# Interface changes in a minibinder against RelB

The target is the bacterial addiction module antitoxin RelB.

Target sequence: MAVTFTVRYHSKVVADDIPALSPTWKERVRGAVESKLTLTPENYGKPLRQSLHGYRKLRVGDYRVVFRIERETVYVLAILHRSVVYKKAEERVKGKTF

Starting binder sequence: MSELEILLKEAKEVAKKYGISEEEFIKKFILYLEAMLEKDNIELSKEIAEEYFKSYIDDVEEYYNGEFNGDEEDFEILKKIMQ

Backbone model:
Amino acid sequence: MAVTFTVRYHSKVVADDIPALSPTWKERVRGAVESKLTLTPENYGKPLRQSLHGYRKLRVGDYRVVFRIERETVYVLAILHRSVVYKKAEERVKGKTF
Amino acid sequence: MSELEILLKEAKEVAKKYGISEEEFIKKFILYLEAMLEKDNIELSKEIAEEYFKSYIDDVEEYYNGEFNGDEEDFEILKKIMQ
Repeated sequence: MAVTFTVRYHSKVVADDIPALSPTWKERVRGAVESKLTLTPENYGKPLRQSLHGYRKLRVGDYRVVFRIERETVYVLAILHRSVVYKKAEERVKGKTF
Repeated sequence: MSELEILLKEAKEVAKKYGISEEEFIKKFILYLEAMLEKDNIELSKEIAEEYFKSYIDDVEEYYNGEFNGDEEDFEILKKIMQ
């Protein structure tokens, strides 16, 4: 039996990132999270370094999903366009957690 | 150490790892930046260039490791640049 991972979102993902996505991008991101991160999240995403050590970056078109895995939970830190994702994710790591 | 100094050190390590001179690595970044700014329809700024440089370092590593999972258009851009 495959283990299903719970997905939790950083408060800024819920408040800012998701609402800023077009309906099409919301569906594409949701599909990627459901198909990749809830089932075998360890098979996806490039490990990040420096201030984002412990996090991974999943590509969804022009957007990046920054996440980390802890036990059977995936914590999504950011869902942002590639042009701003590193700076904003780094700011979030310093702030409040999930 | 400043954030720029850390980023440049990381870039030198990646270039060395894949046998690319520092000079050529920067030339390839300029081509990458031009392509991405045009594709994304984004105006150049210092902050944007820094974001794309971080993305470039990651994309180069994924390209050589065979782990690039971006869309086909992004892969073709990267392939042209890195050849």

All structures and outcomes described here are computed, and none has been measured.

## Target Arg59 and the flanks of the interface

After the change Phe68 to Tyr, in the loop following the binder's third helix, predicted binding of the target improves. Both rings lie against target Arg59, so the contacts do not explain the gain, though tyrosine may suit this polar setting better. Elsewhere, binder Glu51 stops resting on target Lys87, and binder Asp74 comes near target Asp62. The change is kept, and this mutant becomes the best design so far.

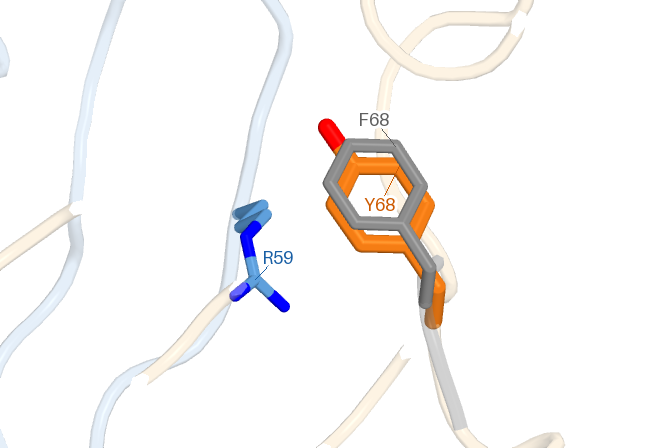
Binder Phe68 to Tyr beside target Arg59, with the old side chain in gray, the new one in orange and the target residue in blue. Throughout, dashed lines are the polar contacts of just the one model drawn; the description keeps to bonds found in a majority of the models.

If the binder acquires Glu10 to Tyr in helix 1 and Lys39 to Asp in helix 2, the complex is expected to be far less stable. Binder Glu10 only grazes target Arg49 and Gln50, while binder Lys39 sits near the like charge of target Arg82. Reversing that charge looks attractive, but the mutant has no reliable modelled pose, which leaves the cause unknown. Both changes are dropped.

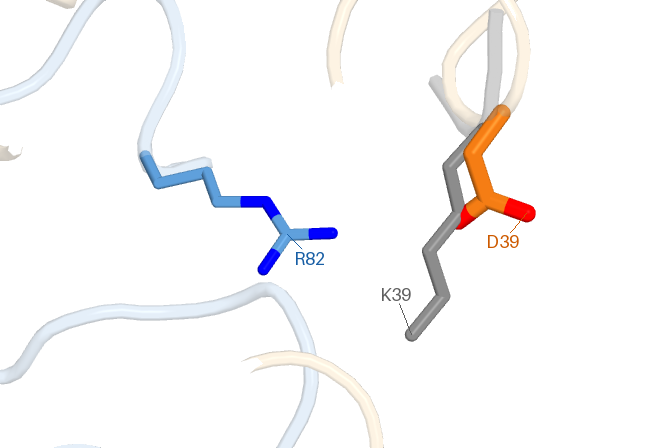
Binder Lys39 to Asp near target Arg82, with the mutant overlaid on the earlier pose.

With Lys54 to Arg in binder helix 3, predicted affinity stays about the same. Arginine, also long and positive, reproduces the lysine's contact with target Tyr86 and its salt bridge to target Glu90. The best design so far retains Lys54.

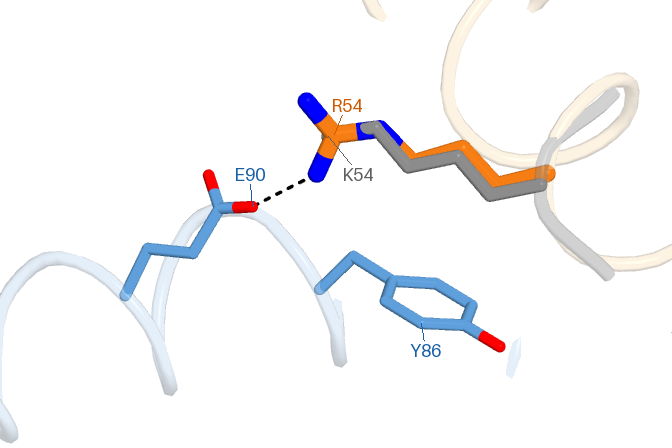
Binder Lys54 to Arg with target Tyr86 and Glu90.

After Asp59 to Gly, also in binder helix 3, modelled binding deteriorates sharply. The aspartate forms a salt bridge with target Arg59, and the mutant cannot be placed on the target with confidence. Glycine removes the charge and tends to destabilize helices, so either effect could contribute. Asp59 stays.

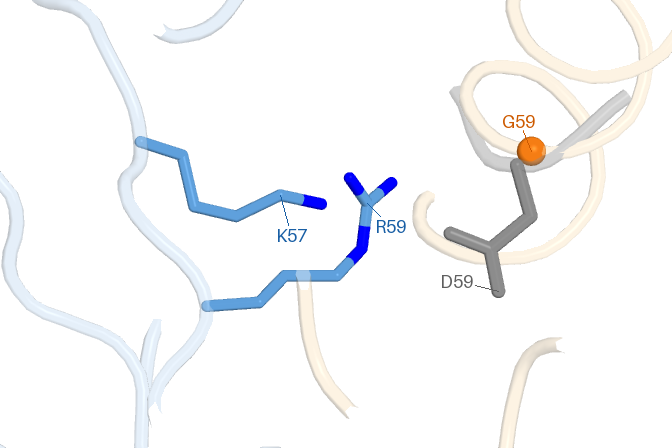
Binder Asp59 to Gly near target Lys57 and Arg59, with the mutant overlaid on the earlier pose.

## The surroundings of target Arg82

Assuming the binder takes on Ile6 to Lys in helix 1 and Asp74 to Gln in helix 4, the complex is predicted to be less stable. Binder Ile6 rests against target Gln50, which the lysine hardly reaches. Binder Gln74 escapes the like charge of target Asp62, but trades a salt bridge with target Arg82 for hydrogen bonds to that residue and target Arg64. A new salt bridge from binder Glu62 to target Lys57 apparently does not compensate. Either change could be responsible, and neither is kept.

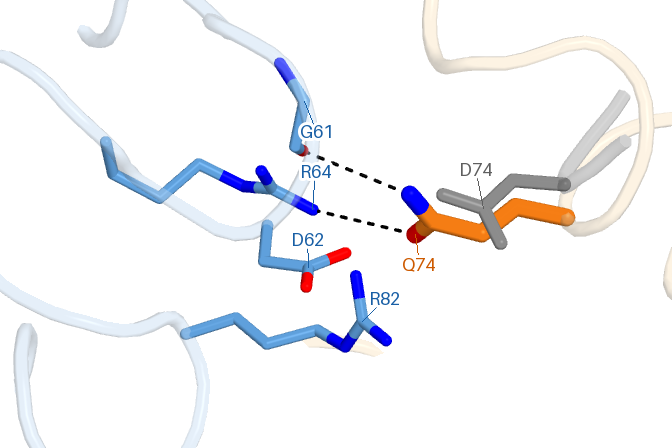
Binder Asp74 to Gln among target Gly61, Asp62, Arg64 and Arg82.

For the helix 2 mutant Lys39 to Tyr, computed affinity decreases greatly. The change removes a positive charge near target Arg82, yet no dependable pose emerges. Both mutants lacking binder Lys39 fare badly, suggesting that the lysine has a role which this apparent repulsion does not reveal. It remains in place.

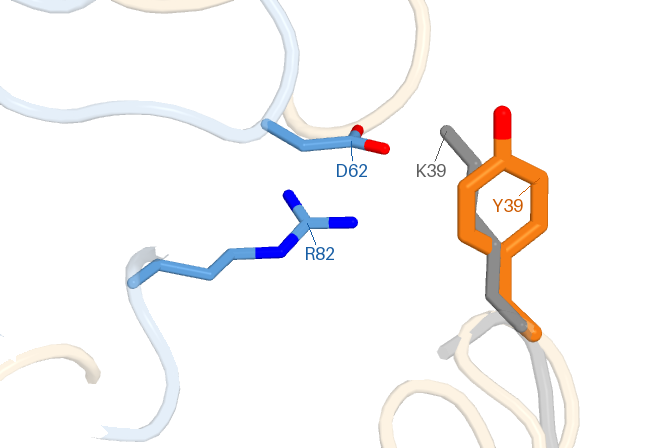
Binder Lys39 to Tyr near target Asp62 and Arg82, with the mutant overlaid on the earlier pose.

Following Ser55 to Glu in binder helix 3, predicted binding improves. The short serine only brushes target Lys57 and Tyr86. Glutamate forms salt bridges with target Lys57 and Arg64, lies against target Arg82 and Tyr86, and hydrogen bonds to that tyrosine. Its reach and charge probably let it engage a basic patch that serine leaves unused. Nearby, binder Asp58 settles against target Lys57 and gives up a salt bridge to target Lys46. Glu55 is carried forward.

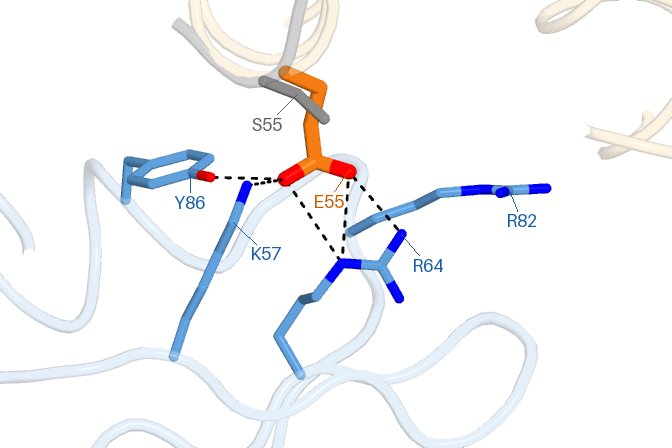
Binder Ser55 to Glu among target Lys57, Arg64, Arg82 and Tyr86.

If the binder acquires Glu3 to Val in helix 1 and Tyr52 to Trp in helix 3, the modelled complex is much less stable. Binder Glu3 lies near the like charge of target Glu90, and binder Tyr52 fits against target Arg82 and Ser83. Tryptophan may be too bulky there, but with two changes and an uncertain pose, this is conjecture. Both are discarded.

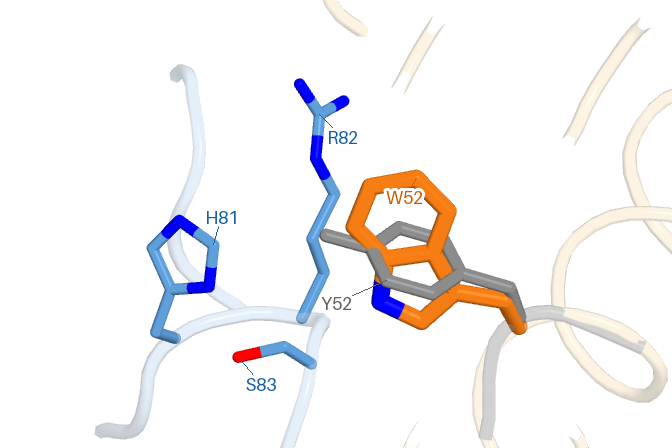
Binder Tyr52 to Trp near target His81, Arg82 and Ser83, with the mutant overlaid on the earlier pose.

## Binder helix 1, helix 3 and the adjoining loop

With Ile6 to Val and Glu10 to Asp, both in binder helix 1, predicted affinity is maintained. Valine preserves the contact with target Gln50. In the best design so far, Glu10 lies along target Arg49 and forms a salt bridge with it, whereas the shorter aspartate hydrogen bonds to target Gln50. A salt bridge between binder Lys39 and target Asp62 also disappears. The shorter pair seems tolerated but is not adopted.

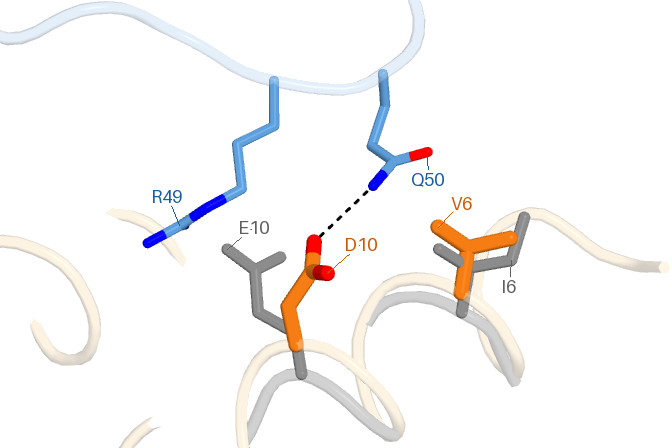
Binder Ile6 to Val and Glu10 to Asp with target Arg49 and Gln50.

After Asn69 to Asp in the binder's loop, computed binding improves. A hydrogen bond to target Arg59 becomes a salt bridge. Because the two side chains have nearly the same shape, the added negative charge is the likely source of the gain. Asp69 joins the best design so far.

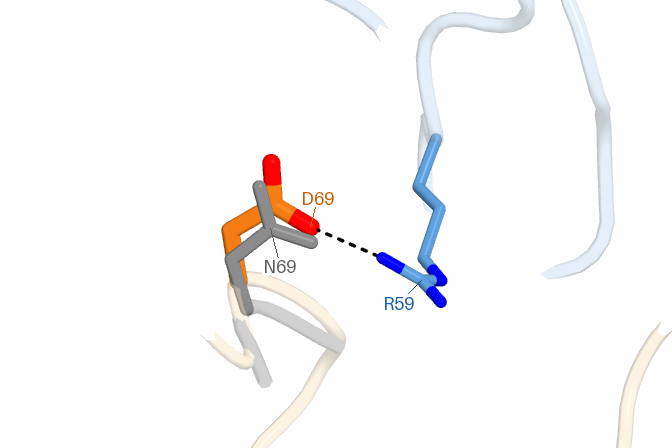
Binder Asn69 to Asp beside target Arg59.

Given Tyr52 to Arg in binder helix 3, the complex is expected to be less stable. The tyrosine ring lies against target Arg82 and Ser83, while the mutant docks differently, with its arginine hydrogen bonding to the backbone of target Asn43. Losing the ring and bringing a positive charge toward target Arg82 plausibly disfavor the original arrangement. Tyr52 is retained.

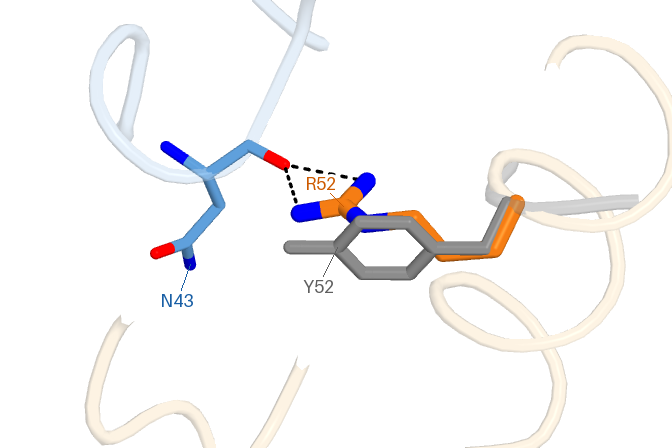
Binder Tyr52 to Arg with target Asn43, with the earlier binder overlaid on the new pose.

For the mutant combining Lys54 to Phe in helix 3 and Asp74 to Asn in helix 4, predicted affinity falls steeply. Binder Phe54 touches target Arg49 and Tyr86 but cannot form the salt bridge to target Glu90. Binder Asn74 holds target Arg82 by a hydrogen bond in place of a salt bridge. The two lost charge pairs probably outweigh the gains, which include a salt bridge from binder Glu61 to target Arg49, although their shares cannot be separated. Neither change is kept.

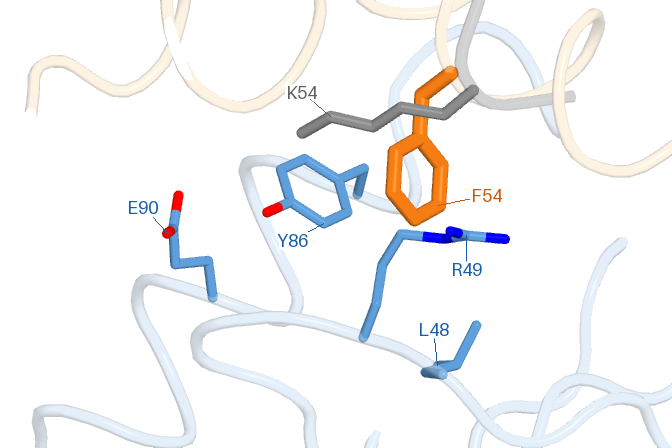
Binder Lys54 to Phe among target Leu48, Arg49, Tyr86 and Glu90.

After Glu3 to Leu in binder helix 1 and Asp71 to Asn in the loop, modelled binding deteriorates greatly. In the best design so far, Glu3 touches target Gln50 and makes a backbone hydrogen bond to it, while leucine finds no lasting contact. Binder Asp71 forms a salt bridge with target Arg28, whereas asparagine merely skims target Gly61 and Asp62. Binder Ile6 and Ile48 also lose contact with target Gln50 and Ser83, respectively. Each change removes a like-charge pairing, but together they appear to cost more than they relieve, and both are dropped.

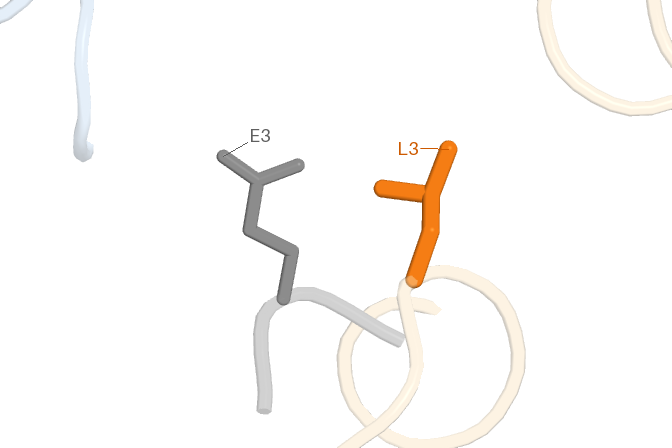
Binder Glu3 to Leu, with the earlier binder overlaid on the new pose and no target residue near enough to draw.

Assuming the binder's loop acquires Asp69 to Tyr, the complex is predicted to be far less stable. The salt bridge to target Arg59 gives way to contact with target Gly45 and a hydrogen bond to its backbone. Binder Asp58 also gains a hydrogen bond to target Tyr86. Aspartate outperforms both asparagine and tyrosine at binder position 69, which points to charge as the useful property. Asp69 stays.

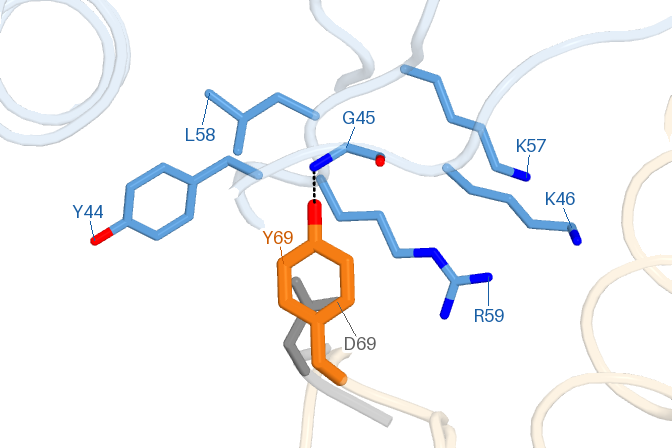
Binder Asp69 to Tyr with nearby target residues, including Gly45, Lys46 and Arg59.

## The acidic face of binder helix 3 and its neighbors

With Met36 to Phe in binder helix 2 and Glu62 to Asp in helix 3, predicted affinity increases. Phenylalanine lies against target Arg82, which methionine scarcely reaches. Binder Asp62 keeps the salt bridge to target Arg59 and adds close contact and a salt bridge with target Lys46. Elsewhere, binder Glu61 pairs with target Arg49, and the hydrogen bond to target Tyr86 passes from binder Glu55 to Asp58. The ring, the added charge pairs or both may account for the gain, and the two changes are carried forward together.

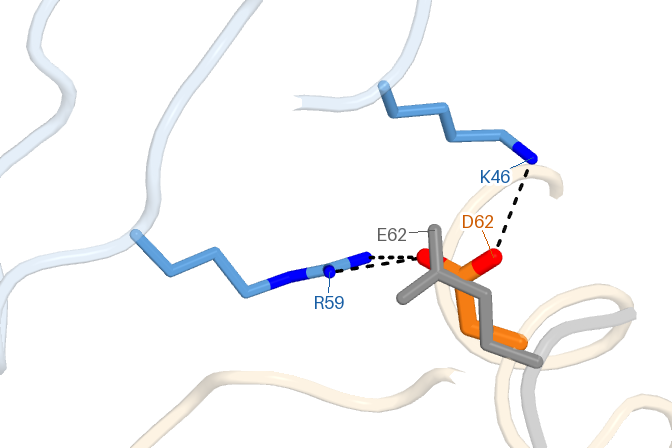
Binder Glu62 to Asp with target Lys46 and Arg59.

Following Leu7 to Trp in binder helix 1 and Glu55 to Trp in helix 3, computed binding deteriorates. Binder Leu7 has no consistent target contact, whereas Trp7 reaches target Arg49, Gln50 and Tyr86. Binder Trp55 spreads over target Lys57, Arg64, Arg82, Val85 and Tyr86 and hydrogen bonds to the Arg82 backbone. However, both salt bridges of binder Glu55 vanish, as does the one from binder Asp58 to target Lys57. Broader contact seems unable to replace these charge pairs, and the mutant is set aside.

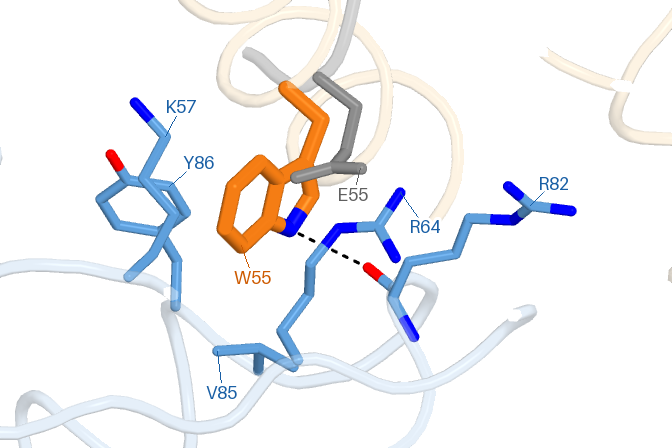
Binder Glu55 to Trp among target Lys57, Arg64, Arg82, Val85 and Tyr86.

If binder helix 1 acquires Ile6 to Leu, the complex is expected to be about as stable as before. Leucine makes only glancing contact with target Gln50, where isoleucine sits closely, suggesting that a snug fit here matters little. Ile6 is retained.

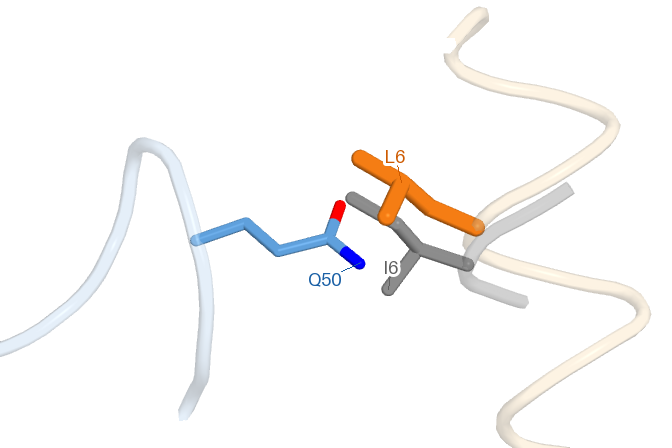
Binder Ile6 to Leu beside target Gln50.

For the helix 3 mutant Glu55 to Tyr, predicted affinity decreases sharply. The ring lies against target Lys57, Arg82 and Tyr86 and hydrogen bonds to the Arg82 backbone, but the salt bridges to target Lys57 and Arg64 are gone. Contacts also shift elsewhere, with binder Ile6 leaving target Gln50 and binder Glu51 leaving target Ser83. As a single change, this supports the inference that position 55 needs its negative charge. Glu55 stays.

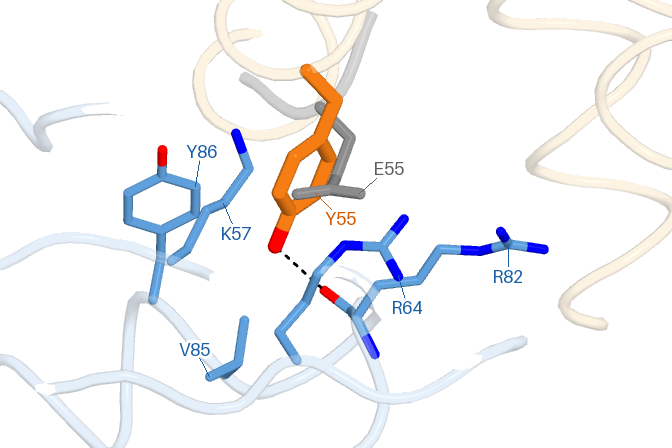
Binder Glu55 to Tyr among target Lys57, Arg64, Arg82, Val85 and Tyr86.

## The interface as a whole

The best design overall carries Met36 to Phe, Ser55 to Glu, Glu62 to Asp, Phe68 to Tyr and Asn69 to Asp. It is predicted to bind far better than the starting design, and its interface is modelled with confidence.

Final binder sequence: MSELEILLKEAKEVAKKYGISEEEFIKKFILYLEAFLEKDNIELSKEIAEEYFKEYIDDVEDYYNGEYDGDEEDFEILKKIMQ

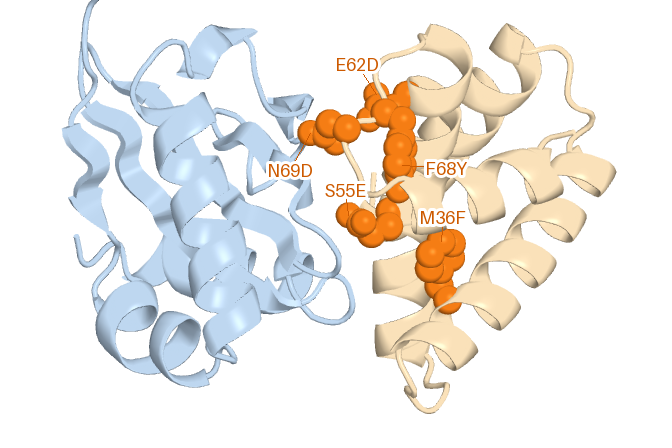
The final complex, with the target in pale blue, the binder in pale orange and the side chains that differ from the start as orange spheres.

The predictions favor a binder that meets RelB's lysines and arginines with well-placed acidic side chains. On binder helix 3, Glu55 pairs with target Lys57 and Arg64, while binder Asp58, Asp59, Glu61 and Asp62 together engage target Lys46, Arg49, Lys57 and Arg59. Beyond that helix, binder Asp69, Asp71 and Asp74 pair with target Arg59, Arg28 and Arg82, respectively. The evidence is clearest at binder positions 55, 59 and 69, where single changes isolate the effect.

Around these charges, the predictions favor aromatic rings against target arginines: binder Tyr68 on Arg59, and binder Tyr52 and Phe36 on Arg82, although Phe36 is never tested alone. Binder Glu51 hydrogen bonds to the target backbone from Val85 to Lys87, and binder position 54 suits either lysine or arginine opposite target Glu90. Positions 6 and 10 of the binder tolerate conservative changes.

The predictions disfavor exchanging salt bridges for aromatic bulk, as well as glycine at binder position 59 and arginine at 52. Every mutant that replaces binder Glu3, Lys39, Asp71 or Asp74 also fares worse, mostly alongside a second change, so a nearby like charge is by itself a poor reason to remove a charged residue from this interface.